# A nanobody against a Bacteroidota endonuclease V

The target was endonuclease V from Bacteroidota, a member of a family of nucleases that cleave deaminated nucleic acids. The site lay mainly on two helices, one bearing Leu53 to Gln62 and the other Tyr90 to Leu95, together with the loops that followed them.

Target sequence: MIYAFDSYYYDDKAKTVGIVLDSFTAASPAQVYTEIKEGIEAYEPGAFYKRELPCIASLLQQMPATLPQAIIIDGFVVLDDEGNKGLGGYVFELLEGKVPVIGVAKTDYAGFEQLKRAVLRGESQRPLFVSALGMDIDTAAAHIKSMYGEFRIPQVLKELDTLTKQV

Starting nanobody: QVQLQESGGGLVQAGGSLRLSCAASGRTDGIASMGWFRQAPGKEREFVAAIWQVGGFTNYADSVKGRFTISRDNAKNTVYLQMNSLKPEDTAVYYCAARAFTGSGTLQNYWGQGTQVTVSS

Predicted starting complex, target first:
Amino acid sequence: MIYAFDSYYYDDKAKTVGIVLDSFTAASPAQVYTEIKEGIEAYEPGAFYKRELPCIASLLQQMPATLPQAIIIDGFVVLDDEGNKGLGGYVFELLEGKVPVIGVAKTDYAGFEQLKRAVLRGESQRPLFVSALGMDIDTAAAHIKSMYGEFRIPQVLKELDTLTKQV
Amino acid sequence: QVQLQESGGGLVQAGGSLRLSCAASGRTDGIASMGWFRQAPGKEREFVAAIWQVGGFTNYADSVKGRFTISRDNAKNTVYLQMNSLKPEDTAVYYCAARAFTGSGTLQNYWGQGTQVTVSS
Repeated sequence: MIYAFDSYYYDDKAKTVGIVLDSFTAASPAQVYTEIKEGIEAYEPGAFYKRELPCIASLLQQMPATLPQAIIIDGFVVLDDEGNKGLGGYVFELLEGKVPVIGVAKTDYAGFEQLKRAVLRGESQRPLFVSALGMDIDTAAAHIKSMYGEFRIPQVLKELDTLTKQV
Repeated sequence: QVQLQESGGGLVQAGGSLRLSCAASGRTDGIASMGWFRQAPGKEREFVAAIWQVGGFTNYADSVKGRFTISRDNAKNTVYLQMNSLKPEDTAVYYCAARAFTGSGTLQNYWGQGTQVTVSS
């Protein structure tokens, strides 16, 4: 099983969606979990994880106790070649390093090269940017490239984004 | 390998307060989170509240948010559920739960035996 998470923020709320995939190549989620949390802190530049990590933590408590093979998050696991944590790095730490975390970002984060991989999918010339902890980064990139769909964004990750925005 | 012992249940009038405790023993070093579930007669067990070992993040079911508070004493491996403004609908058996990493790389649920909370009008 693979889990993927994304959140959408509106007013003082966050809608967080967690999907369960039977494999990286699954065409659709096997299960969908959602939660709307209120009283969400204002966006803080340089600390993007502060809004989303509590939401992911909350949703994980409602999901099965079984450890997934990996967790996919929107954004980066690390923010530089020194390994400073992004959102995915804090998710990895929350689970005490026992679950690999793959970050998939639609926009490049300048200033590092060794701890990210550009992945081209379909006919697109705009790569996705993959980072990972707990898994070899080239293996993580291969997984993201293998995901179901003919377009830049894997079909299940596009569905995940859509679900977060149905508020 | 994790044993959970609840205490603090009982009979209380609506609007009253009660504090539940859950002490963990055994192999507590792998505990990722602890929390509470409840089950009323004829209903499925439902989530109430949880607290994470890392970061101390808390989450609550909507039905108890603002009335119940979960907290932890790390020195005693004990979590508490402070239940305020109790309603007859809160009547249930309350189960302590822990999610813990095993040595085989799995995550496993552990449950207490449960403690009865009865809220009378």

Numbering is sequential along each chain, without an antibody scheme. All structures and binding outcomes here were computed, and none was measured. Each round mutated the reference, the best design up to that point, and was compared with it.

## CDR2 and the two helices

Round 1 introduced Q53F, which lowered the predicted affinity. Neither glutamine nor phenylalanine at this CDR2 position touched the target consistently, so the contacts did not explain the loss.

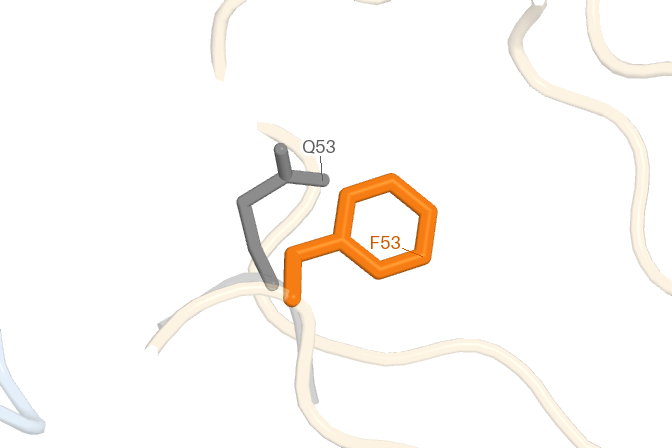
Q53F, with no target residue near enough to draw; close-ups show old side chains in gray, new ones in orange and target residues in blue. The close-ups each come from a single predicted structure, whose polar contacts are dashed; the discussion ignores those that don't recur across predictions.

Under W52L+F101D, in round 2, the modelled interaction was strongly disfavoured, and the binder could not be placed reliably. Its Trp52 had lain against target Ala57, Leu60, Gln61, Leu94 and Leu95, and its CDR3 Phe101 against target Leu67, Leu95, Glu96 and Lys98. Shrinking one aromatic residue and charging the other probably stripped cover from these leucines.

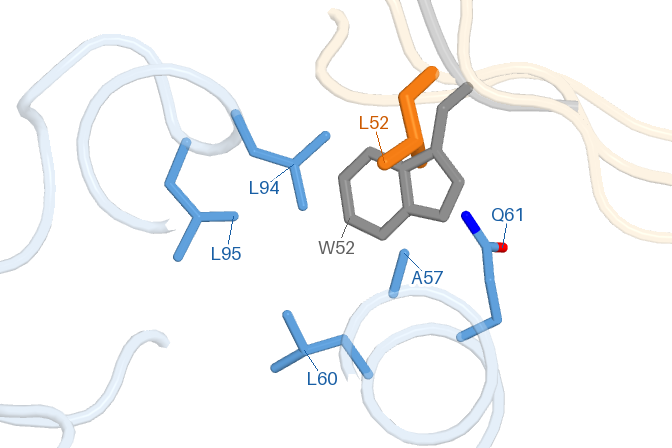
W52L beside target Ala57, Leu60, Gln61, Leu94 and Leu95.

In round 3, W52F+V54L greatly weakened predicted binding and left the pose uncertain. Binder Val54 had rested on target Glu93, Leu94 and Glu96. Both mutations preserved hydrophobic character, suggesting that shape also mattered at one or both positions.

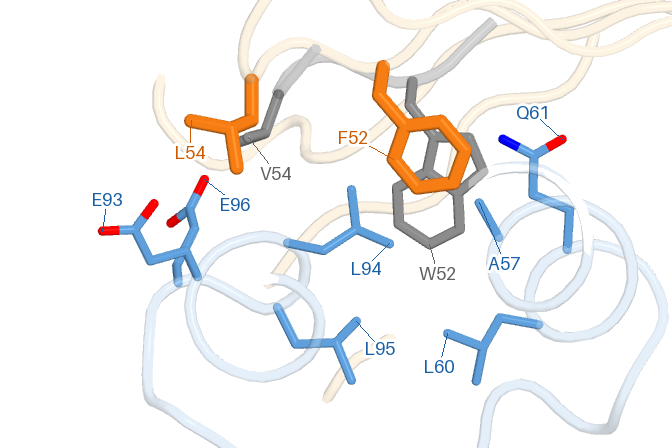
W52F+V54L near target Ala57, Leu60, Gln61 and Glu93 to Glu96.

Round 4 changed the binder by W52T+F57I+L107M, and severe impairment followed in the model, with no dependable complex. Besides Trp52, it replaced binder Phe57, which had covered target Leu53 and Leu94, and binder Leu107, which had met target Ala65 and Leu67. Their effects could not be separated.

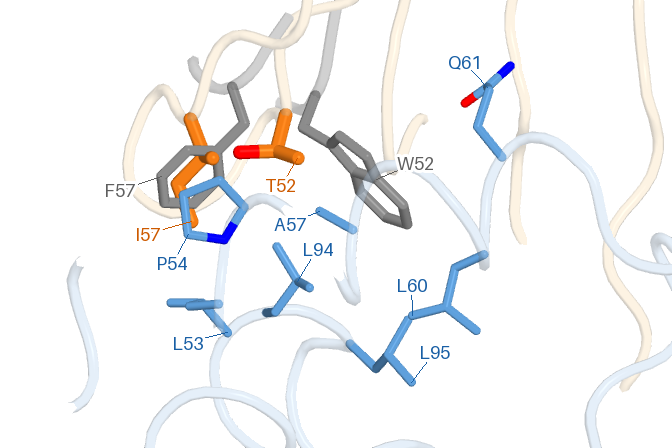
W52T+F57I near target Leu53, Pro54, Ala57, Leu60, Gln61, Leu94 and Leu95.

Calculations in round 5 indicated that V54H strongly disfavoured complex formation. No convincing pose emerged, and the rigid, polar ring may have fitted poorly where valine had met target Leu94 and the flanking glutamates.

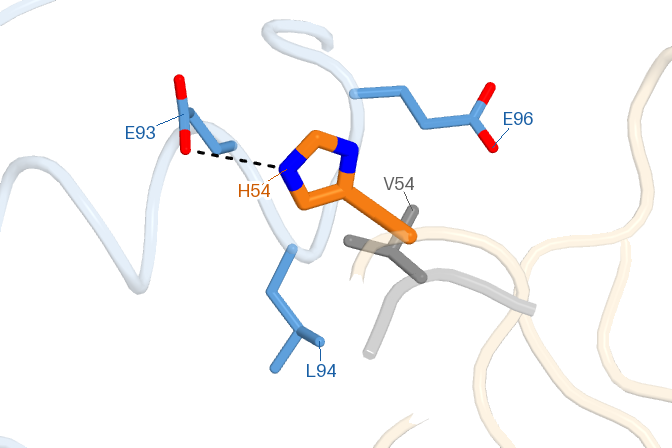
V54H beside target Glu93, Leu94 and Glu96.

## CDR3 and the surrounding positions

Round 6 examined V54S+R99L, which lowered the computed affinity. Binder Ser54 still touched target Leu94 and hydrogen-bonded to the Glu93 backbone. In CDR3, Arg99 had hydrogen-bonded to the backbone of target Leu60 and Met63, which leucine's side chain could not do. New framework contacts, from Phe47 to target Gln61 and from Asp62 to target Lys37 and Glu38, evidently did not compensate.

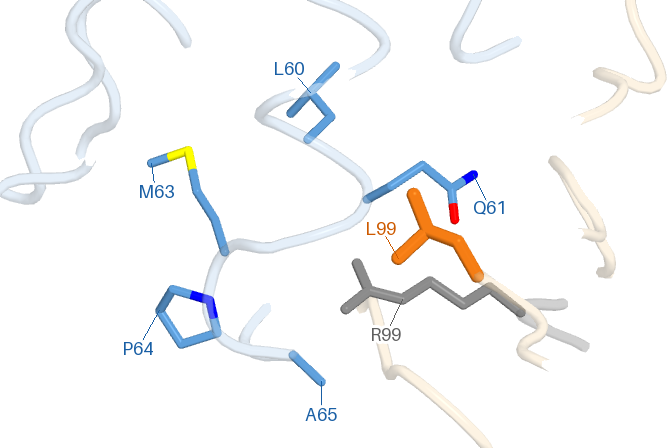
R99L beside target Leu60, Gln61, Met63, Pro64 and Ala65.

With F57V+F101L+G105K, in round 7, the predicted interaction was heavily disfavoured and the pose became unreliable. The binder lost two aromatic rings and gained a charge where Gly105 had grazed target Leu67; any of these changes could have contributed.

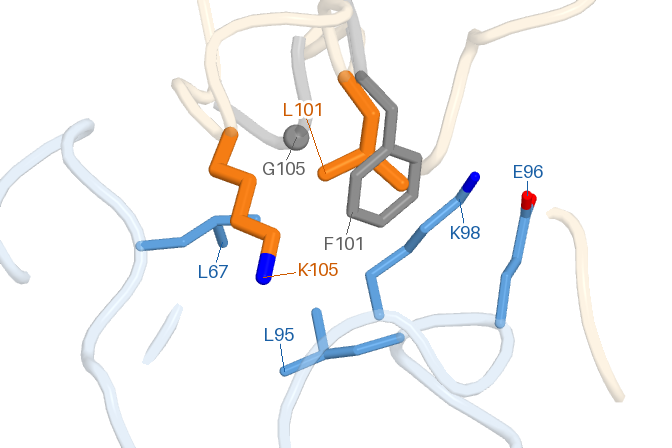
F101L+G105K near target Leu67, Leu95, Glu96 and Lys98.

In round 8, A50V+W52L+L107F sharply weakened modelled binding, leaving no trustworthy arrangement. Binder Ala50 had sat against target Gln61, so valine may have crowded it. However, the tryptophan was again missing, and binder position 107 had also grown.

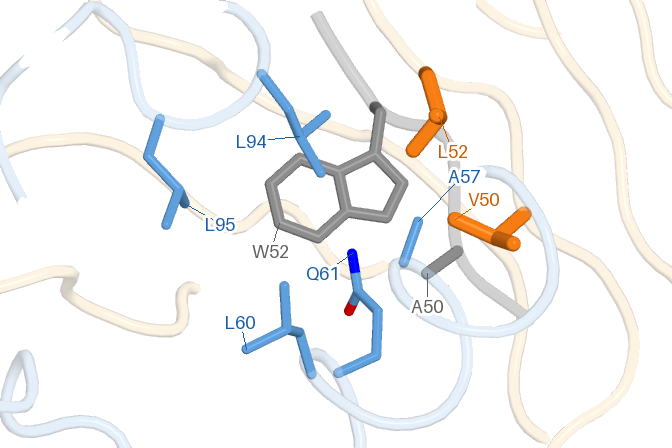
A50V+W52L near target Ala57, Leu60, Gln61, Leu94 and Leu95.

The binder was changed by R99G in round 9, and the prediction was a large impairment without a settled pose. Glycine gave up both arginine's hydrogen bonds and its packing against target Gln61 and Ala65, and may have loosened CDR3.

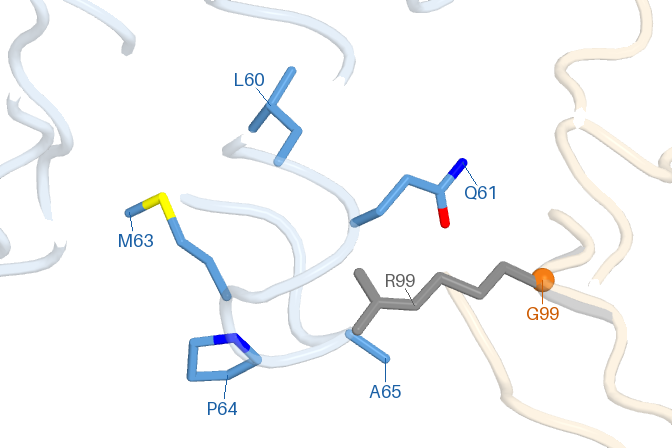
R99G, laid onto the earlier design's pose, near target Leu60, Gln61 and Met63 to Ala65.

Round 10 calculations indicated that A32I+V54R+R99L was roughly neutral toward complex formation. Ile32 in CDR1 reached target Glu96, and binder Arg54 formed a salt bridge with target Glu93, a natural pairing on this acidic edge. These gains, with added framework contacts, may have offset the lost Arg99 hydrogen bonds and the reduced packing of binder Phe101 and Leu107.

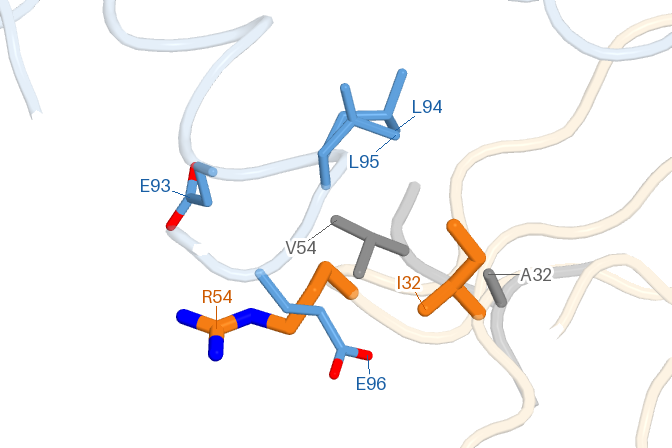
A32I+V54R beside target Glu93, Leu94, Leu95 and Glu96.

Round 11 introduced N109D, which raised the predicted affinity and was carried into the reference. Both asparagine and aspartate at this CDR3 position only brushed target Ala65, so no direct contact accounted for the gain.

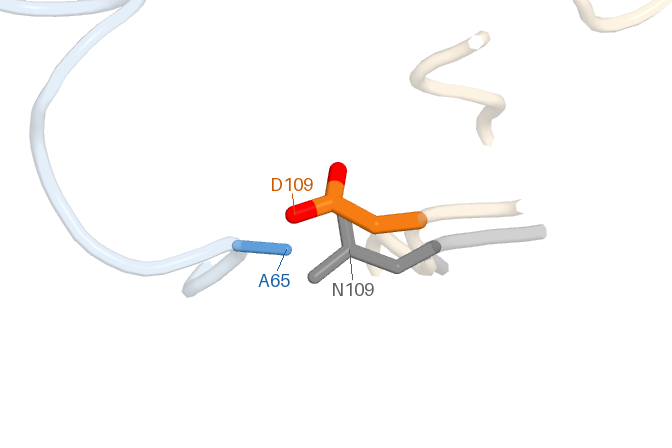
N109D near target Ala65.

Under F101L, in round 12, the computed interaction was strongly disfavoured and no pose could be trusted. This isolated the binder's phenylalanine, whose broad ring apparently spanned target Leu67, Leu95, Glu96 and Lys98 better than leucine could.

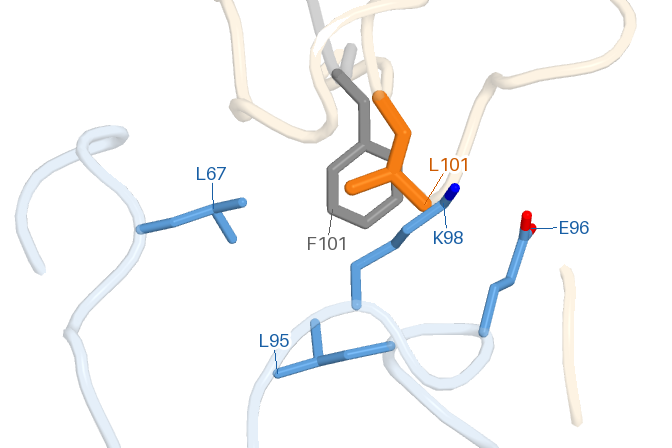
F101L beside target Leu67, Leu95, Glu96 and Lys98.

## The Tyr90 face and the Met63 loop

In round 13, G55L+F57V strengthened predicted binding, and both mutations entered the reference. Binder Gly55 had made no lasting contact, whereas Leu55 lay against target Tyr90, Glu93 and Leu94. Binder Phe57 had touched target Pro54 and Ala57 in the preceding reference; valine met Leu53, Pro54 and Leu94. Together, the two aliphatic side chains probably covered this largely nonpolar face more fully.

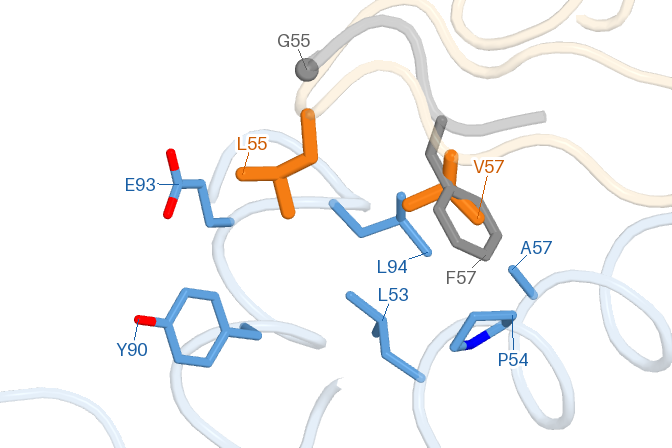
G55L+F57V near target Leu53, Pro54, Ala57, Tyr90, Glu93 and Leu94.

Round 14 changed the binder by T58I+R99L+D109R, giving a modelled enhancement, and all three were retained. Binder Leu99 kept contact with target Ala65 but lost arginine's hydrogen bonds, while Arg109 bonded to the backbone of target Gln61 and Met63. The new arginine thus appeared to take over the role of the old, although no variant isolated it. Binder Ile58 had no persistent target contact, and Leu107 gained one with target Thr66.

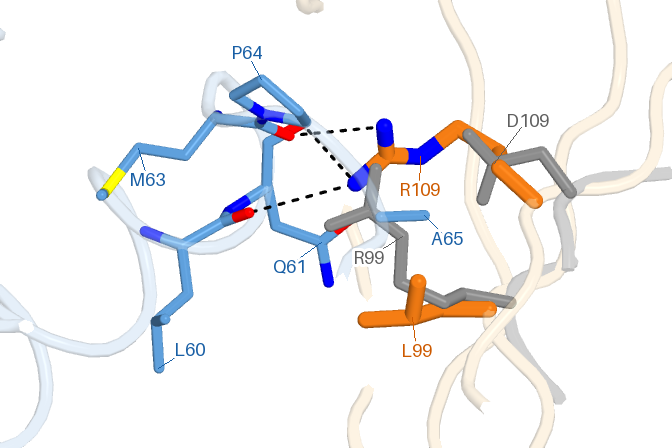
R99L+D109R near target Leu60, Gln61, Met63, Pro64 and Ala65.

Calculations in round 15 indicated that F101M disfavoured complex formation. Of the ring's partners on the target, methionine kept only Lys98, losing Leu67, Leu95 and Glu96. A flexible hydrophobic chain seemed a poor substitute for a flat aromatic one.

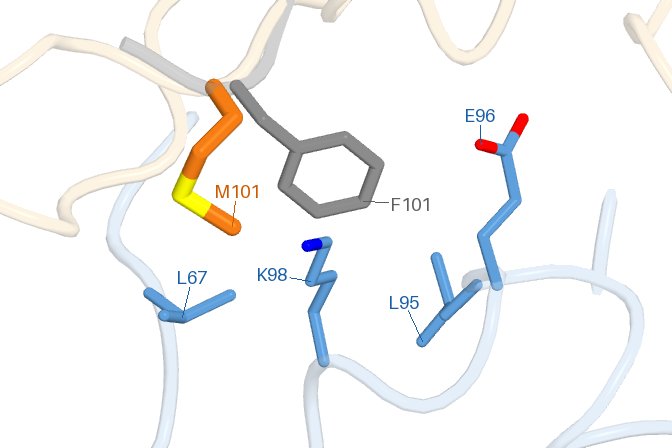
F101M beside target Leu67, Leu95, Glu96 and Lys98.

Round 16 examined V57Y+N59M, which greatly lowered the predicted affinity. Binder Met59 still touched target Ala57 and Ser58 but lacked asparagine's hydrogen bond to the Pro54 backbone. Binder Tyr57 exchanged contact with target Leu94 for Pro54, and the neighbouring Leu55 lost target Tyr90 and Leu94, suggesting that the bulkier residues had displaced CDR2.

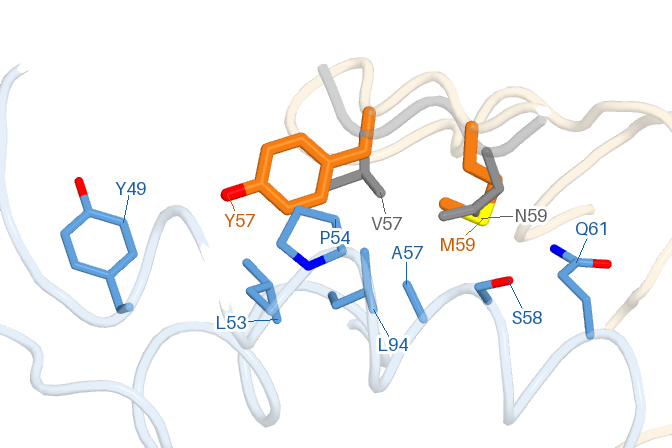
V57Y+N59M near target Tyr49, Leu53, Pro54, Ala57, Ser58, Gln61 and Leu94.

Under F101L+Q108E, in round 17, the modelled interaction was disfavoured. Binder Leu101, like methionine, reached only target Lys98, and Leu99 lost target Ala65. Binder position 108 merely skirted Ala65 before and after, making the missing ring the likelier cause.

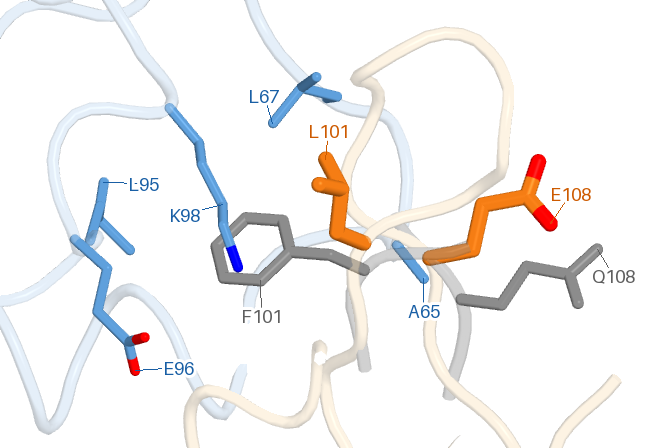
F101L+Q108E near target Ala65, Leu67, Leu95, Glu96 and Lys98.

In round 18, A32P+L55P+G105Y weakened computed binding. Binder Pro32 met target Glu96 and Tyr105 met target Leu67, but Pro55 gave up leucine's contacts with target Tyr90, Glu93 and Leu94. That loss, along with others at binder Phe47, Asp62 and Leu99, plausibly outweighed the gains.

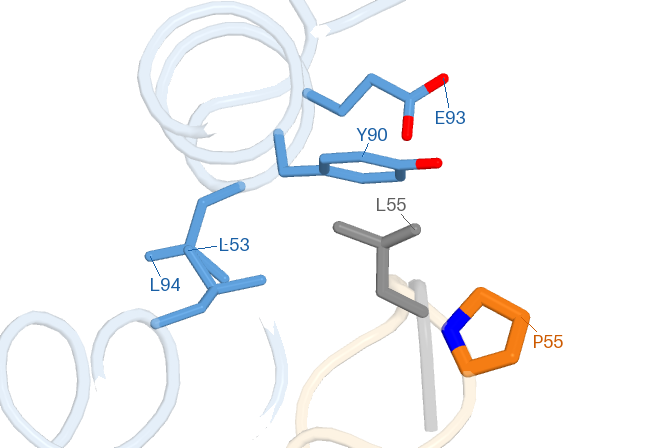
L55P near target Leu53, Tyr90, Glu93 and Leu94.

## The interface as a whole

The best design came from round 14 and differed from the start by G55L+F57V+T58I+R99L+N109R. Its interface was modelled with confidence, and its predicted binding was far stronger than at the start.

Final nanobody: QVQLQESGGGLVQAGGSLRLSCAASGRTDGIASMGWFRQAPGKEREFVAAIWQVLGVINYADSVKGRFTISRDNAKNTVYLQMNSLKPEDTAVYYCAALAFTGSGTLQRYWGQGTQVTVSS

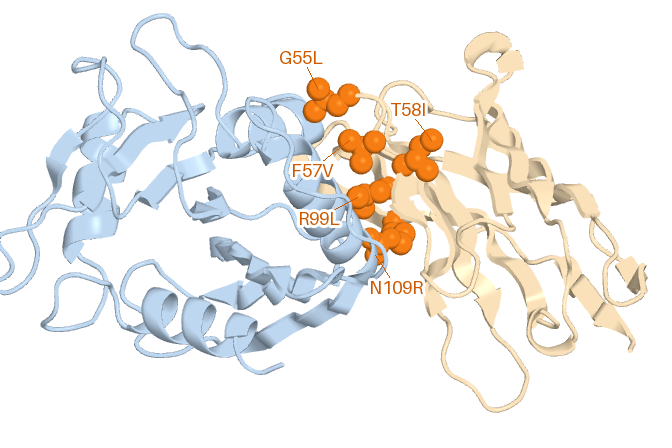
The final complex, with the target in pale blue, the binder in pale orange and side chains that differ from the start as orange spheres.

The predictions favoured aromatic cover for the target's leucines, supplied by binder Trp52 over Leu60, Leu94 and Leu95 and by Phe101 over Leu67 and Leu95. The evidence was firmest for Phe101, since Trp52 was only replaced alongside other residues. Binder Val54, Leu55 and Val57 extended this cover with aliphatic side chains across target Leu53, Tyr90 and Leu94, while Leu107 met target Thr66 and Leu67.

Around this core, the models favoured hydrogen-bond donors: an arginine, preferably at binder position 109 with leucine at 99, for the backbone near target Met63; binder Asn59 for the target's Pro54 backbone; and binder Ser33 for target Gln61. Framework Tyr60, Asp62 and Lys65 engaged target Lys37 to Gly39, but were never varied.

The predictions argued against replacing either core aromatic residue, and against binder Phe53, His54 or Gly99. Less certainly, because the mutations came in combination, they discouraged proline at 55 and the pairing of tyrosine at 57 with methionine at 59.